# Fitting a minibinder to an N-acetyltransferase domain-containing protein

The surface covered by this binder lies near the start of the target sequence, where helices and loops present small hydrophobic side chains among acidic glutamates. The target is an N-acetyltransferase domain-containing protein, and the 66-residue minibinder meets it with three β-strands and a loop.

Target sequence: MDIRRAATVAEVVAAEHLFDNPARPEWAERFLTTAGHHLLLAYADGGPAGFVSGVETVHPDKGTEMFLYELAVDEPYRRRGIGRALVERLAALARERGCYGMWVGVDAGNDVALAAYRSAGGKDDGTCTVLTWDFASRDA

Starting binder: DFTEELEFYKLANGTYVLINRVSKEKDGKIKTLTAAIQFKDEKDLDKVKEILDGLAEKMKAALAAQ

Predicted starting complex, target first:
């Protein structure tokens, strides 16, 4: 198993089966060129088997914190420690980048993701309500 | 039985990416595998497409085995 930070649009697009939606090349390019945005890809059997993404959030009174945004492991590769390894590598990147911490929101019933986060050193810190504002039209 | 979608895109940094998406429908669900190659010189497009065509055959075999 090999984990690398994605550096090219081709690498991101080739991993799109792991995302909720197909990647758009222009959005992938923006992601890769935006400071503090990170995509780590785990490769198995010559192909992308999982990913973790994180975003550095800069606070005027706290410094920089890593937000773990998404974690996914392709179904055939689950239960092999790939999810834990991805979280550990993002945490290591966060430390290297000078972040004071890392956090993730996770659905309460997602026991597989919770197990991966806890095995990678994540500590429970309570619950929250998720609120959304929808501004997008379908043609945006 | 398979659909293929080819996307050619010029990136802001002046390089190109060629993307092939191969899909198969099974039991009302669509499964897709994607290959992509980024390259500098537009004149290499035909060579890159030949590589992606070879990868597409492997992706079709993988989709059929599912």
């Amino acid at each position: 198993m090999d984990i690398r930070r994605a550096a090219t649009v081709a690498e991101v697009v080739a991993a799109e089966h792991l995302f909720d939606n197909p990647a758009r090349p222009e959005w992938a390019e923006r992601f890769l060129t935006t400071a503090g945005h990170h995509l780590l890809l785990a490769y198995a059997d010559g192909g992308p088997a999982g990913f973790v993404s994180g975003v550095e959030t800069v606070h005027p009174d706290k410094g920089t914190e890593m937000f773990l945004y998404e974690l996914a492991v392709d179904e055939p590769y689950r239960r092999r420690g790939i999810g834990r390894a991805l979280v550990e590598r993002l945490a290591a990147l966060a430390r290297e980048r000078g972040c004071y911490g890392m956090w993730v929101g996770v659905d309460a019933g997602n026991d597989v993701a919770l197990a991966a986060y806890r095995s990678a050193g994540g500590k429970d810190d309570g619950t929250c309500t998720v609120l959304t504002w929808d501004f997008a039209s379908r043609d945006a | 039985d398979f659909t293929e979608e080819l996307e050619f895109y010029k990136l802001a940094n002046g390089t190109y990416v060629l993307i092939n998406r191969v899909s198969k429908e099974k039991d009302g669900k669509i499964k897709t595998l994607t290959a992509a190659i980024q390259f500098k010189d537009e004149k290499d497009l035909d060579k890159v497409k030949e590589i992606l065509d070879g990868l597409a055959e492997k992706m079709k075999a993988a989709l059929a085995a599912q």

Every structure and effect described here is computed by prediction, not measured. Each mutant is built from and compared with the reference, the best design so far. Residues belong to the binder unless identified as the target's.

## Mutant 1

On strand 3, T34 lies against target V13 and E16 and hydrogen-bonds to the latter; helix residue A62 has no steady target contact. What happens to binding with T34→A and A62→K?

Predicted binding improves, and this mutant becomes the reference. A34 touches both partners without the hydrogen bond. L33 gains contact with target H17, while V17's packing and Q38's hydrogen bond to target A10 are lost. Alanine may let the strand settle closer, though K62, still off the interface, could contribute.

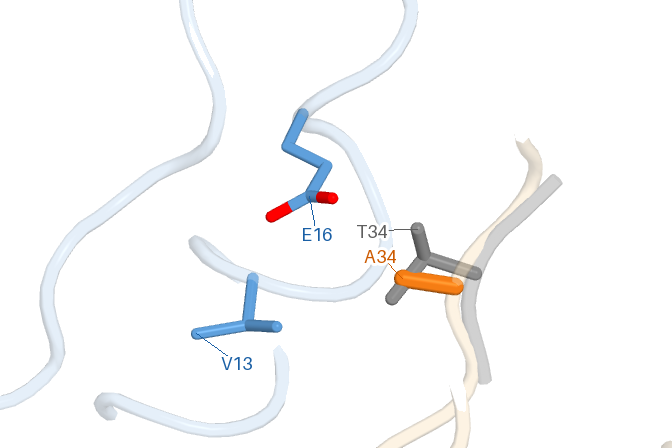
T34→A beside target V13 and E16, with the old side chain gray, the new one orange and target residues blue. The close-ups each come from a single predicted structure, whose polar contacts are dashed; the text goes by what most predictions agree on, which may be fewer bonds.

## Mutant 2

I19 touches target V13 and P25, and I37 grazes target A10. R21 forms a salt bridge with target E16 and a hydrogen bond to the backbone of target A23. True or false: I19→V, R21→I and I37→Y strengthen binding.

False; predicted binding gets far weaker, with no reliable bound structure. Isoleucine can make neither of arginine's polar links, a likely part of the loss.

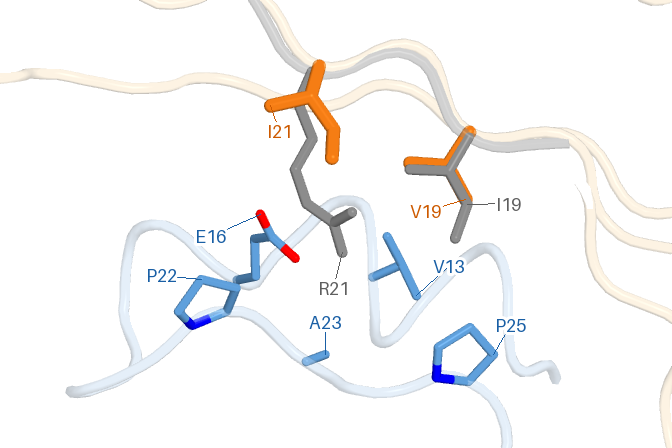
R21→I and I19→V, overlaid on the reference pose, near target V13, E16, P22, A23 and P25.

## Mutant 3

L33 rests against target H17, and A34 against target V13 and E16. Do L33→M and A34→L damage binding?

They do; modelled binding suffers severely, and the binder's placement becomes uncertain. Leucine may be too bulky for the space alanine occupies, although methionine's effect cannot be separated.

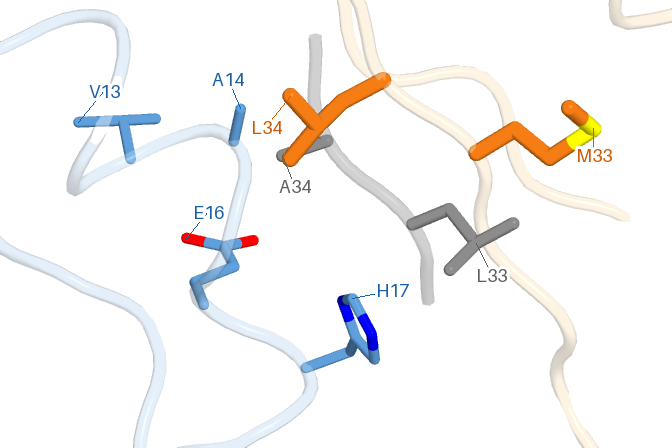
A34→L and L33→M with target V13, A14, E16 and H17.

## Mutant 4

On strand 1, Y9 covers target P25 and E26, while L33 on strand 3 meets target H17. Does the binder bind better with Y9→F and L33→T?

No, it is predicted to bind worse. F9 keeps both contacts, but T33 loses the histidine, suggesting that the shorter, polar threonine is the costly change.

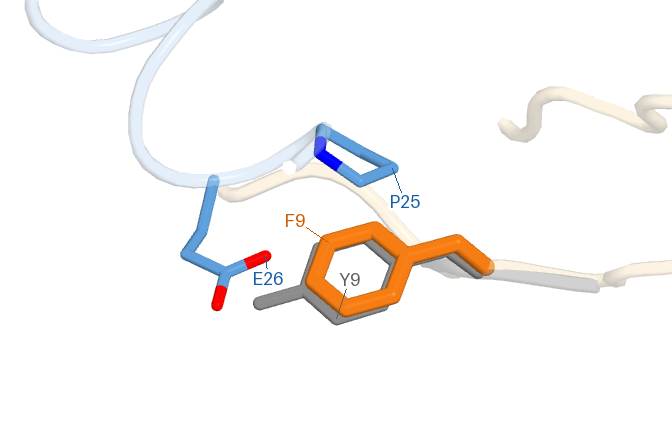
Y9→F with target P25 and E26.

## Mutant 5

E7 leans on target P25, while T32 and I37 only brush target H17 and A10, respectively. Is binding impaired by E7→D, T32→I and I37→V?

Yes, predicted binding is impaired. I32 and V37 remain marginal, and D7 makes no steady contact. Aspartate keeps the charge but is one carbon shorter, so reach may matter here.

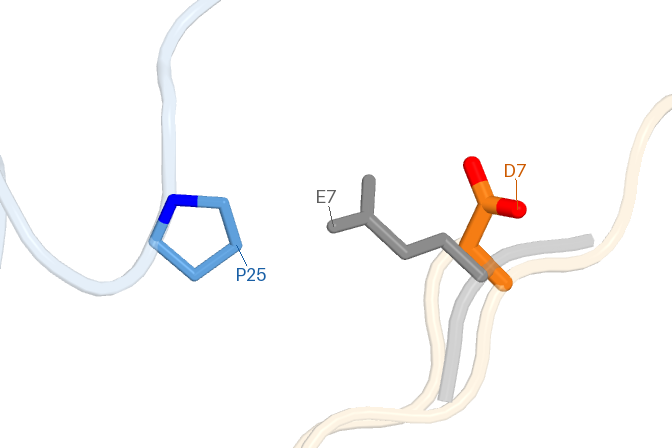
E7→D with target P25.

## Mutant 6

L11 sits against target V9 and E29, and N13's backbone hydrogen-bonds to that glutamate. R21 links target E16 and A23. What do L11→A, N13→D and R21→V mean for target engagement?

Much weaker engagement is predicted, and no dependable complex emerges. Plausibly, alanine gives up hydrophobic packing, valine removes the salt bridge, and aspartate repels target E29.

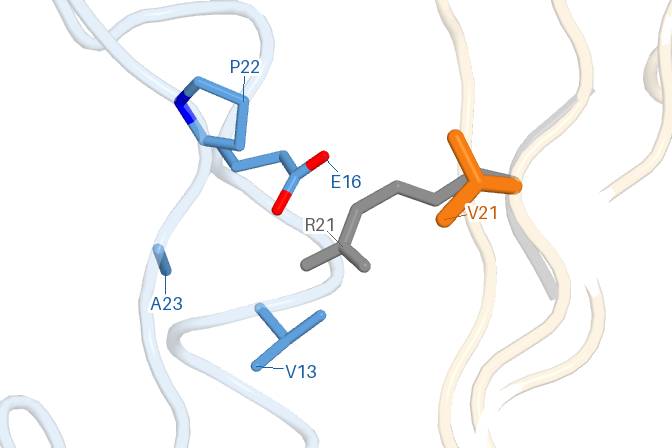
R21→V, overlaid on the reference pose, near target V13, E16, P22 and A23.

## Mutant 7

Y9 contacts target P25 and E26, and N13's backbone bonds to target E29. What happens when the binder carries Y9→K and N13→R?

Predicted binding deteriorates. K9 retains only target P25. R13 keeps the backbone bond and reaches target T33, and V17 settles against target P25. These additions may not repay the loss of an aromatic ring, a good partner for proline.

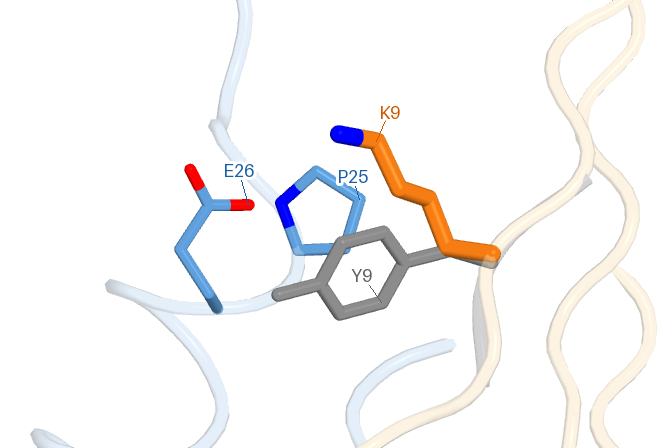
Y9→K with target P25 and E26.

## Mutant 8

Y9 lies over target P25 and E26, and A34 over target V13 and E16. True or false: Y9→K and A34→L strengthen binding.

False; computed binding is far weaker, with no trustworthy pose. Both mutants containing L34 fare very badly, which supports crowding there, perhaps compounded here by the missing ring.

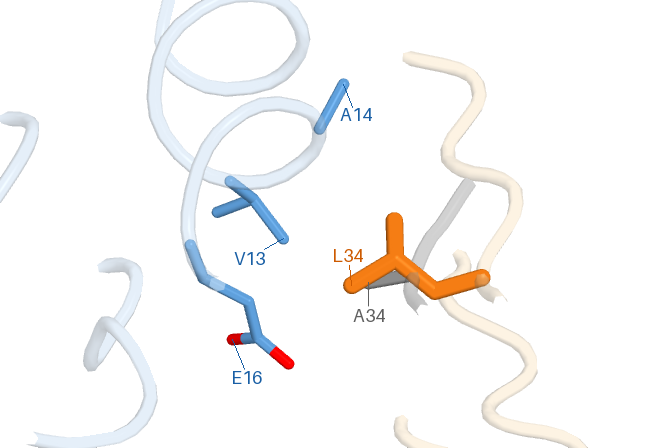
A34→L with target V13, A14 and E16.

## Mutant 9

L11 contacts target V9 and E29, while V17 on strand 2 skims target V9 and P25. Do L11→Y and V17→L damage binding?

They do; predicted binding suffers greatly. Y11 keeps both partners and L17 meets target A10 and P25, but the backbones of A12 and N13 lose their hydrogen bonds to target E29. The added bulk may prop the loop away.

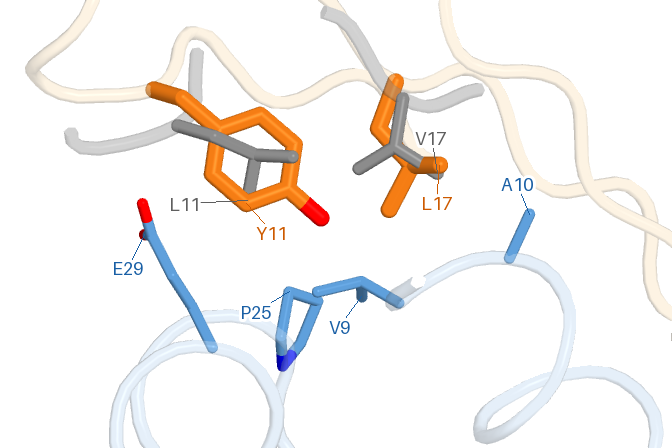
L11→Y and V17→L with target V9, A10, P25 and E29.

## Mutant 10

L11 touches target V9 and E29, A12's backbone bonds to that glutamate, and A36 nestles against target A10 and V13. Is binding better with L11→F, A12→L and A36→L?

No, it is expected to be far worse, and the binder cannot be placed reliably. All three side chains grow, so overfilling a close fit is a reasonable explanation.

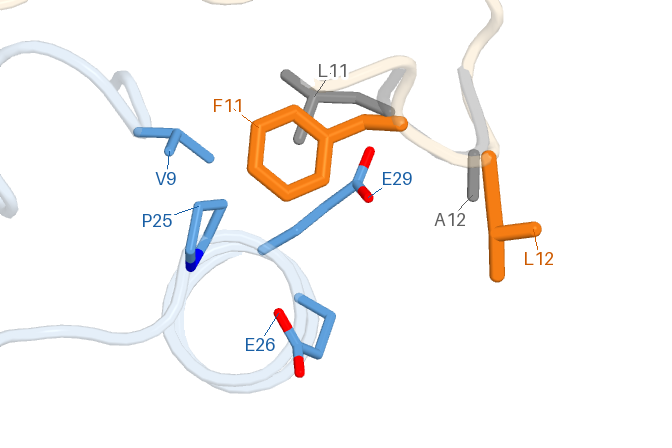
L11→F and A12→L, overlaid on the reference pose, near target V9, P25, E26 and E29.

## Mutant 11

L11 meets target V9 and E29, R21 holds target E16 and A23, and I37 grazes target A10. Is binding impaired by L11→V, R21→P and I37→L?

Yes, the prediction is severe impairment, with no well-defined complex. Proline removes the salt bridge and lacks the backbone NH used in strand pairing, so it may also distort the sheet. The other mutations could add to this.

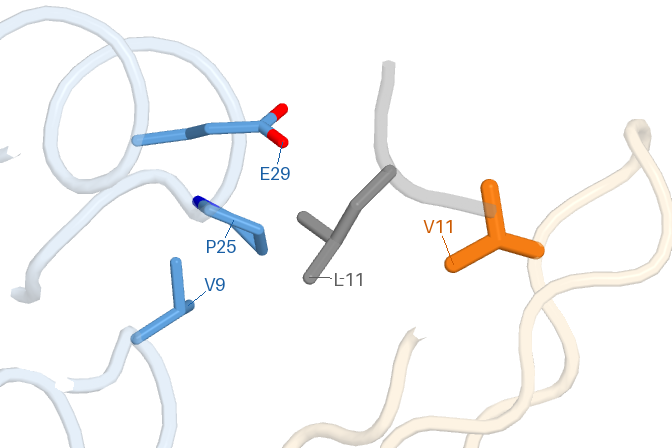
L11→V, overlaid on the reference pose, near target V9, P25 and E29.

## Mutant 12

A12 and N13 hydrogen-bond through their backbones to target E29, and Q38 bonds to the backbone of target V9. What follows for target engagement from A12→K, N13→S and Q38→E?

Stronger engagement is predicted, and all three mutations enter the reference. K12 and S13 preserve the loop's bonds. E38 bonds to the backbones of target V9 and A10 and rests against that alanine. A carboxylate suits the exposed NH groups at the start of a helix, which may explain the gain, though the loop changes could also help.

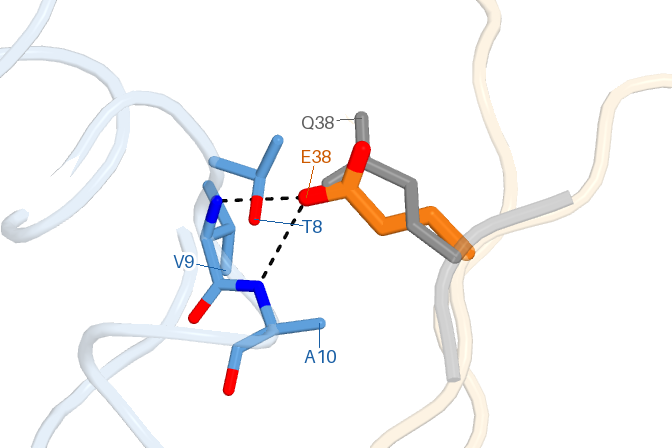
Q38→E with target T8, V9 and A10.

## Mutant 13

Y9 now touches only target P25, while R21 still links target E16 and A23. What happens to binding with Y9→F and R21→F?

Modelled binding deteriorates sharply, leaving the pose unresolved. Every replacement of R21 has accompanied a large loss, suggesting that nonpolar side chains cannot stand in for its charge and hydrogen bonding.

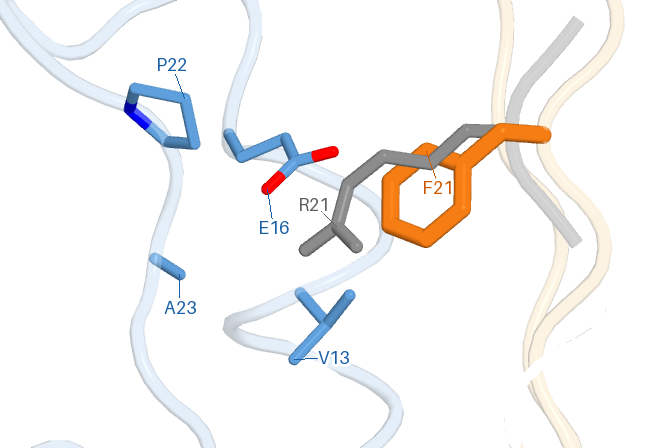
R21→F with target V13, E16, P22 and A23.

## Mutant 14

L33 lies against target H17, and I37 brushes target A10. True or false: L33→H and I37→M strengthen binding.

False; predicted binding gets far weaker. H33 and M37 make the same contacts as their predecessors, so the contacts do not explain the drop.

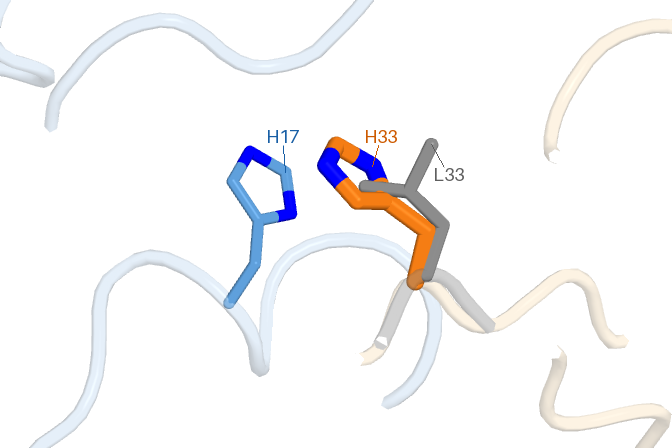
L33→H with target H17.

## Mutant 15

K12's backbone bonds to target E29. A34 and A36 flank target V13, also touching target E16 and A10, respectively. Do K12→I, A34→V and A36→F damage binding?

They do; computed binding suffers heavily, and no convincing arrangement appears. Larger residues at 34 and 36 probably hold strand 3 off the target helix, though I12 may share the blame.

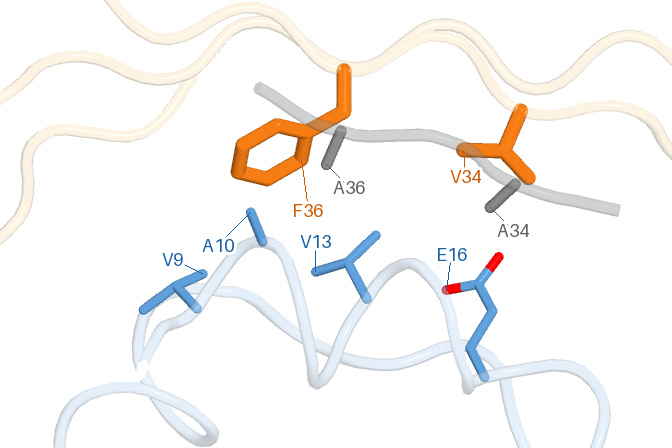
A36→F and A34→V with target V9, A10, V13 and E16.

## Mutant 16

Y9 rests on target P25, and helix residue L55 has no steady target contact. Does the binder bind better with Y9→F and L55→E?

Yes, it is predicted to bind better and becomes the reference. F9 touches target P25 and E26, while E55 stays off the interface. Tyrosine's hydroxyl seems dispensable, so the losses in mutants 4 and 13 likely stem from the accompanying mutations. Either change could supply the gain here.

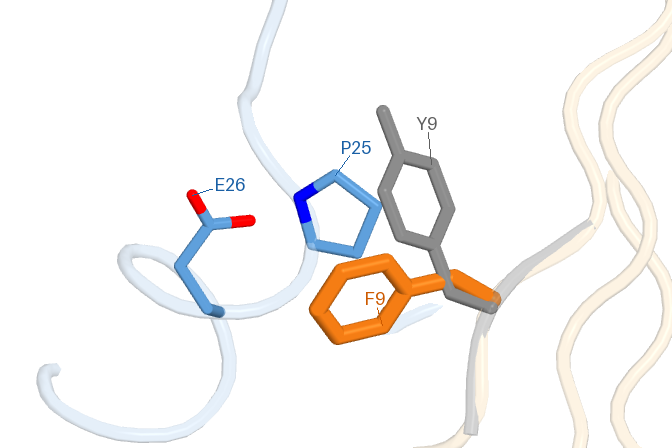
Y9→F with target P25 and E26.

## Mutant 17

F9 covers target P25 and E26, and K12's backbone bonds to target E29. Is binding impaired by F9→P and K12→W?

Yes, predicted binding is greatly impaired, with no reliable placement. Proline removes the aromatic ring and may disrupt strand 1; tryptophan's share is unknown.

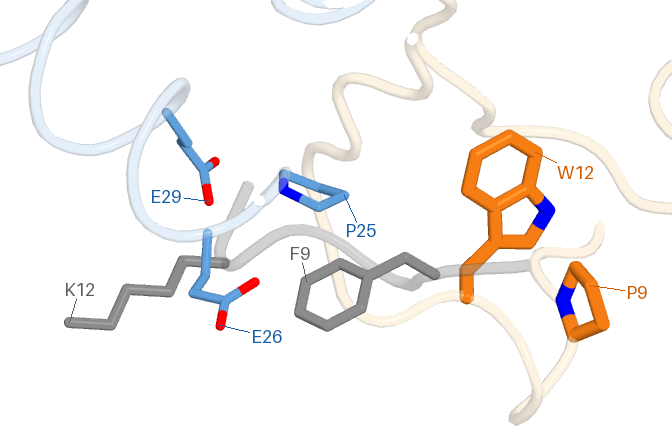
F9→P and K12→W, overlaid on the reference pose, near target P25, E26 and E29.

## What the target wants

Mutant 16 is the best design, with far better predicted binding than the start. It carries Y9→F, A12→K, N13→S, T34→A, Q38→E, L55→E and A62→K.

Final binder: DFTEELEFFKLKSGTYVLINRVSKEKDGKIKTLAAAIEFKDEKDLDKVKEILDGEAEKMKAKLAAQ

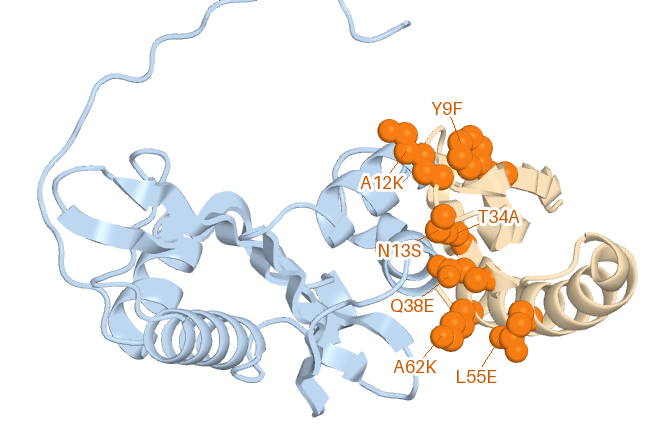
The final complex, with the target pale blue, the binder pale orange and side chains that differ from the start as orange spheres.

Because mutations always come in groups, preferences at single positions are inferences. The predictions favor a close-fitting center, with alanines at 34 and 36 and I19 around target V13. Nearby, they favor an aromatic ring at 9 and glutamate's reach at 7 against target P25, leucine at 11 against target V9, and leucine at 33 against target H17.

The favored polar anchors are arginine at 21 for target E16 and A23, glutamate at 38 for the backbone of target V9 and A10, and a loop at 12 and 13 whose backbone reaches target E29. The predictions argue against added bulk at 34 or 36, enlarging 11 and 17 together, nonpolar replacements for R21, and proline in the contacting strands.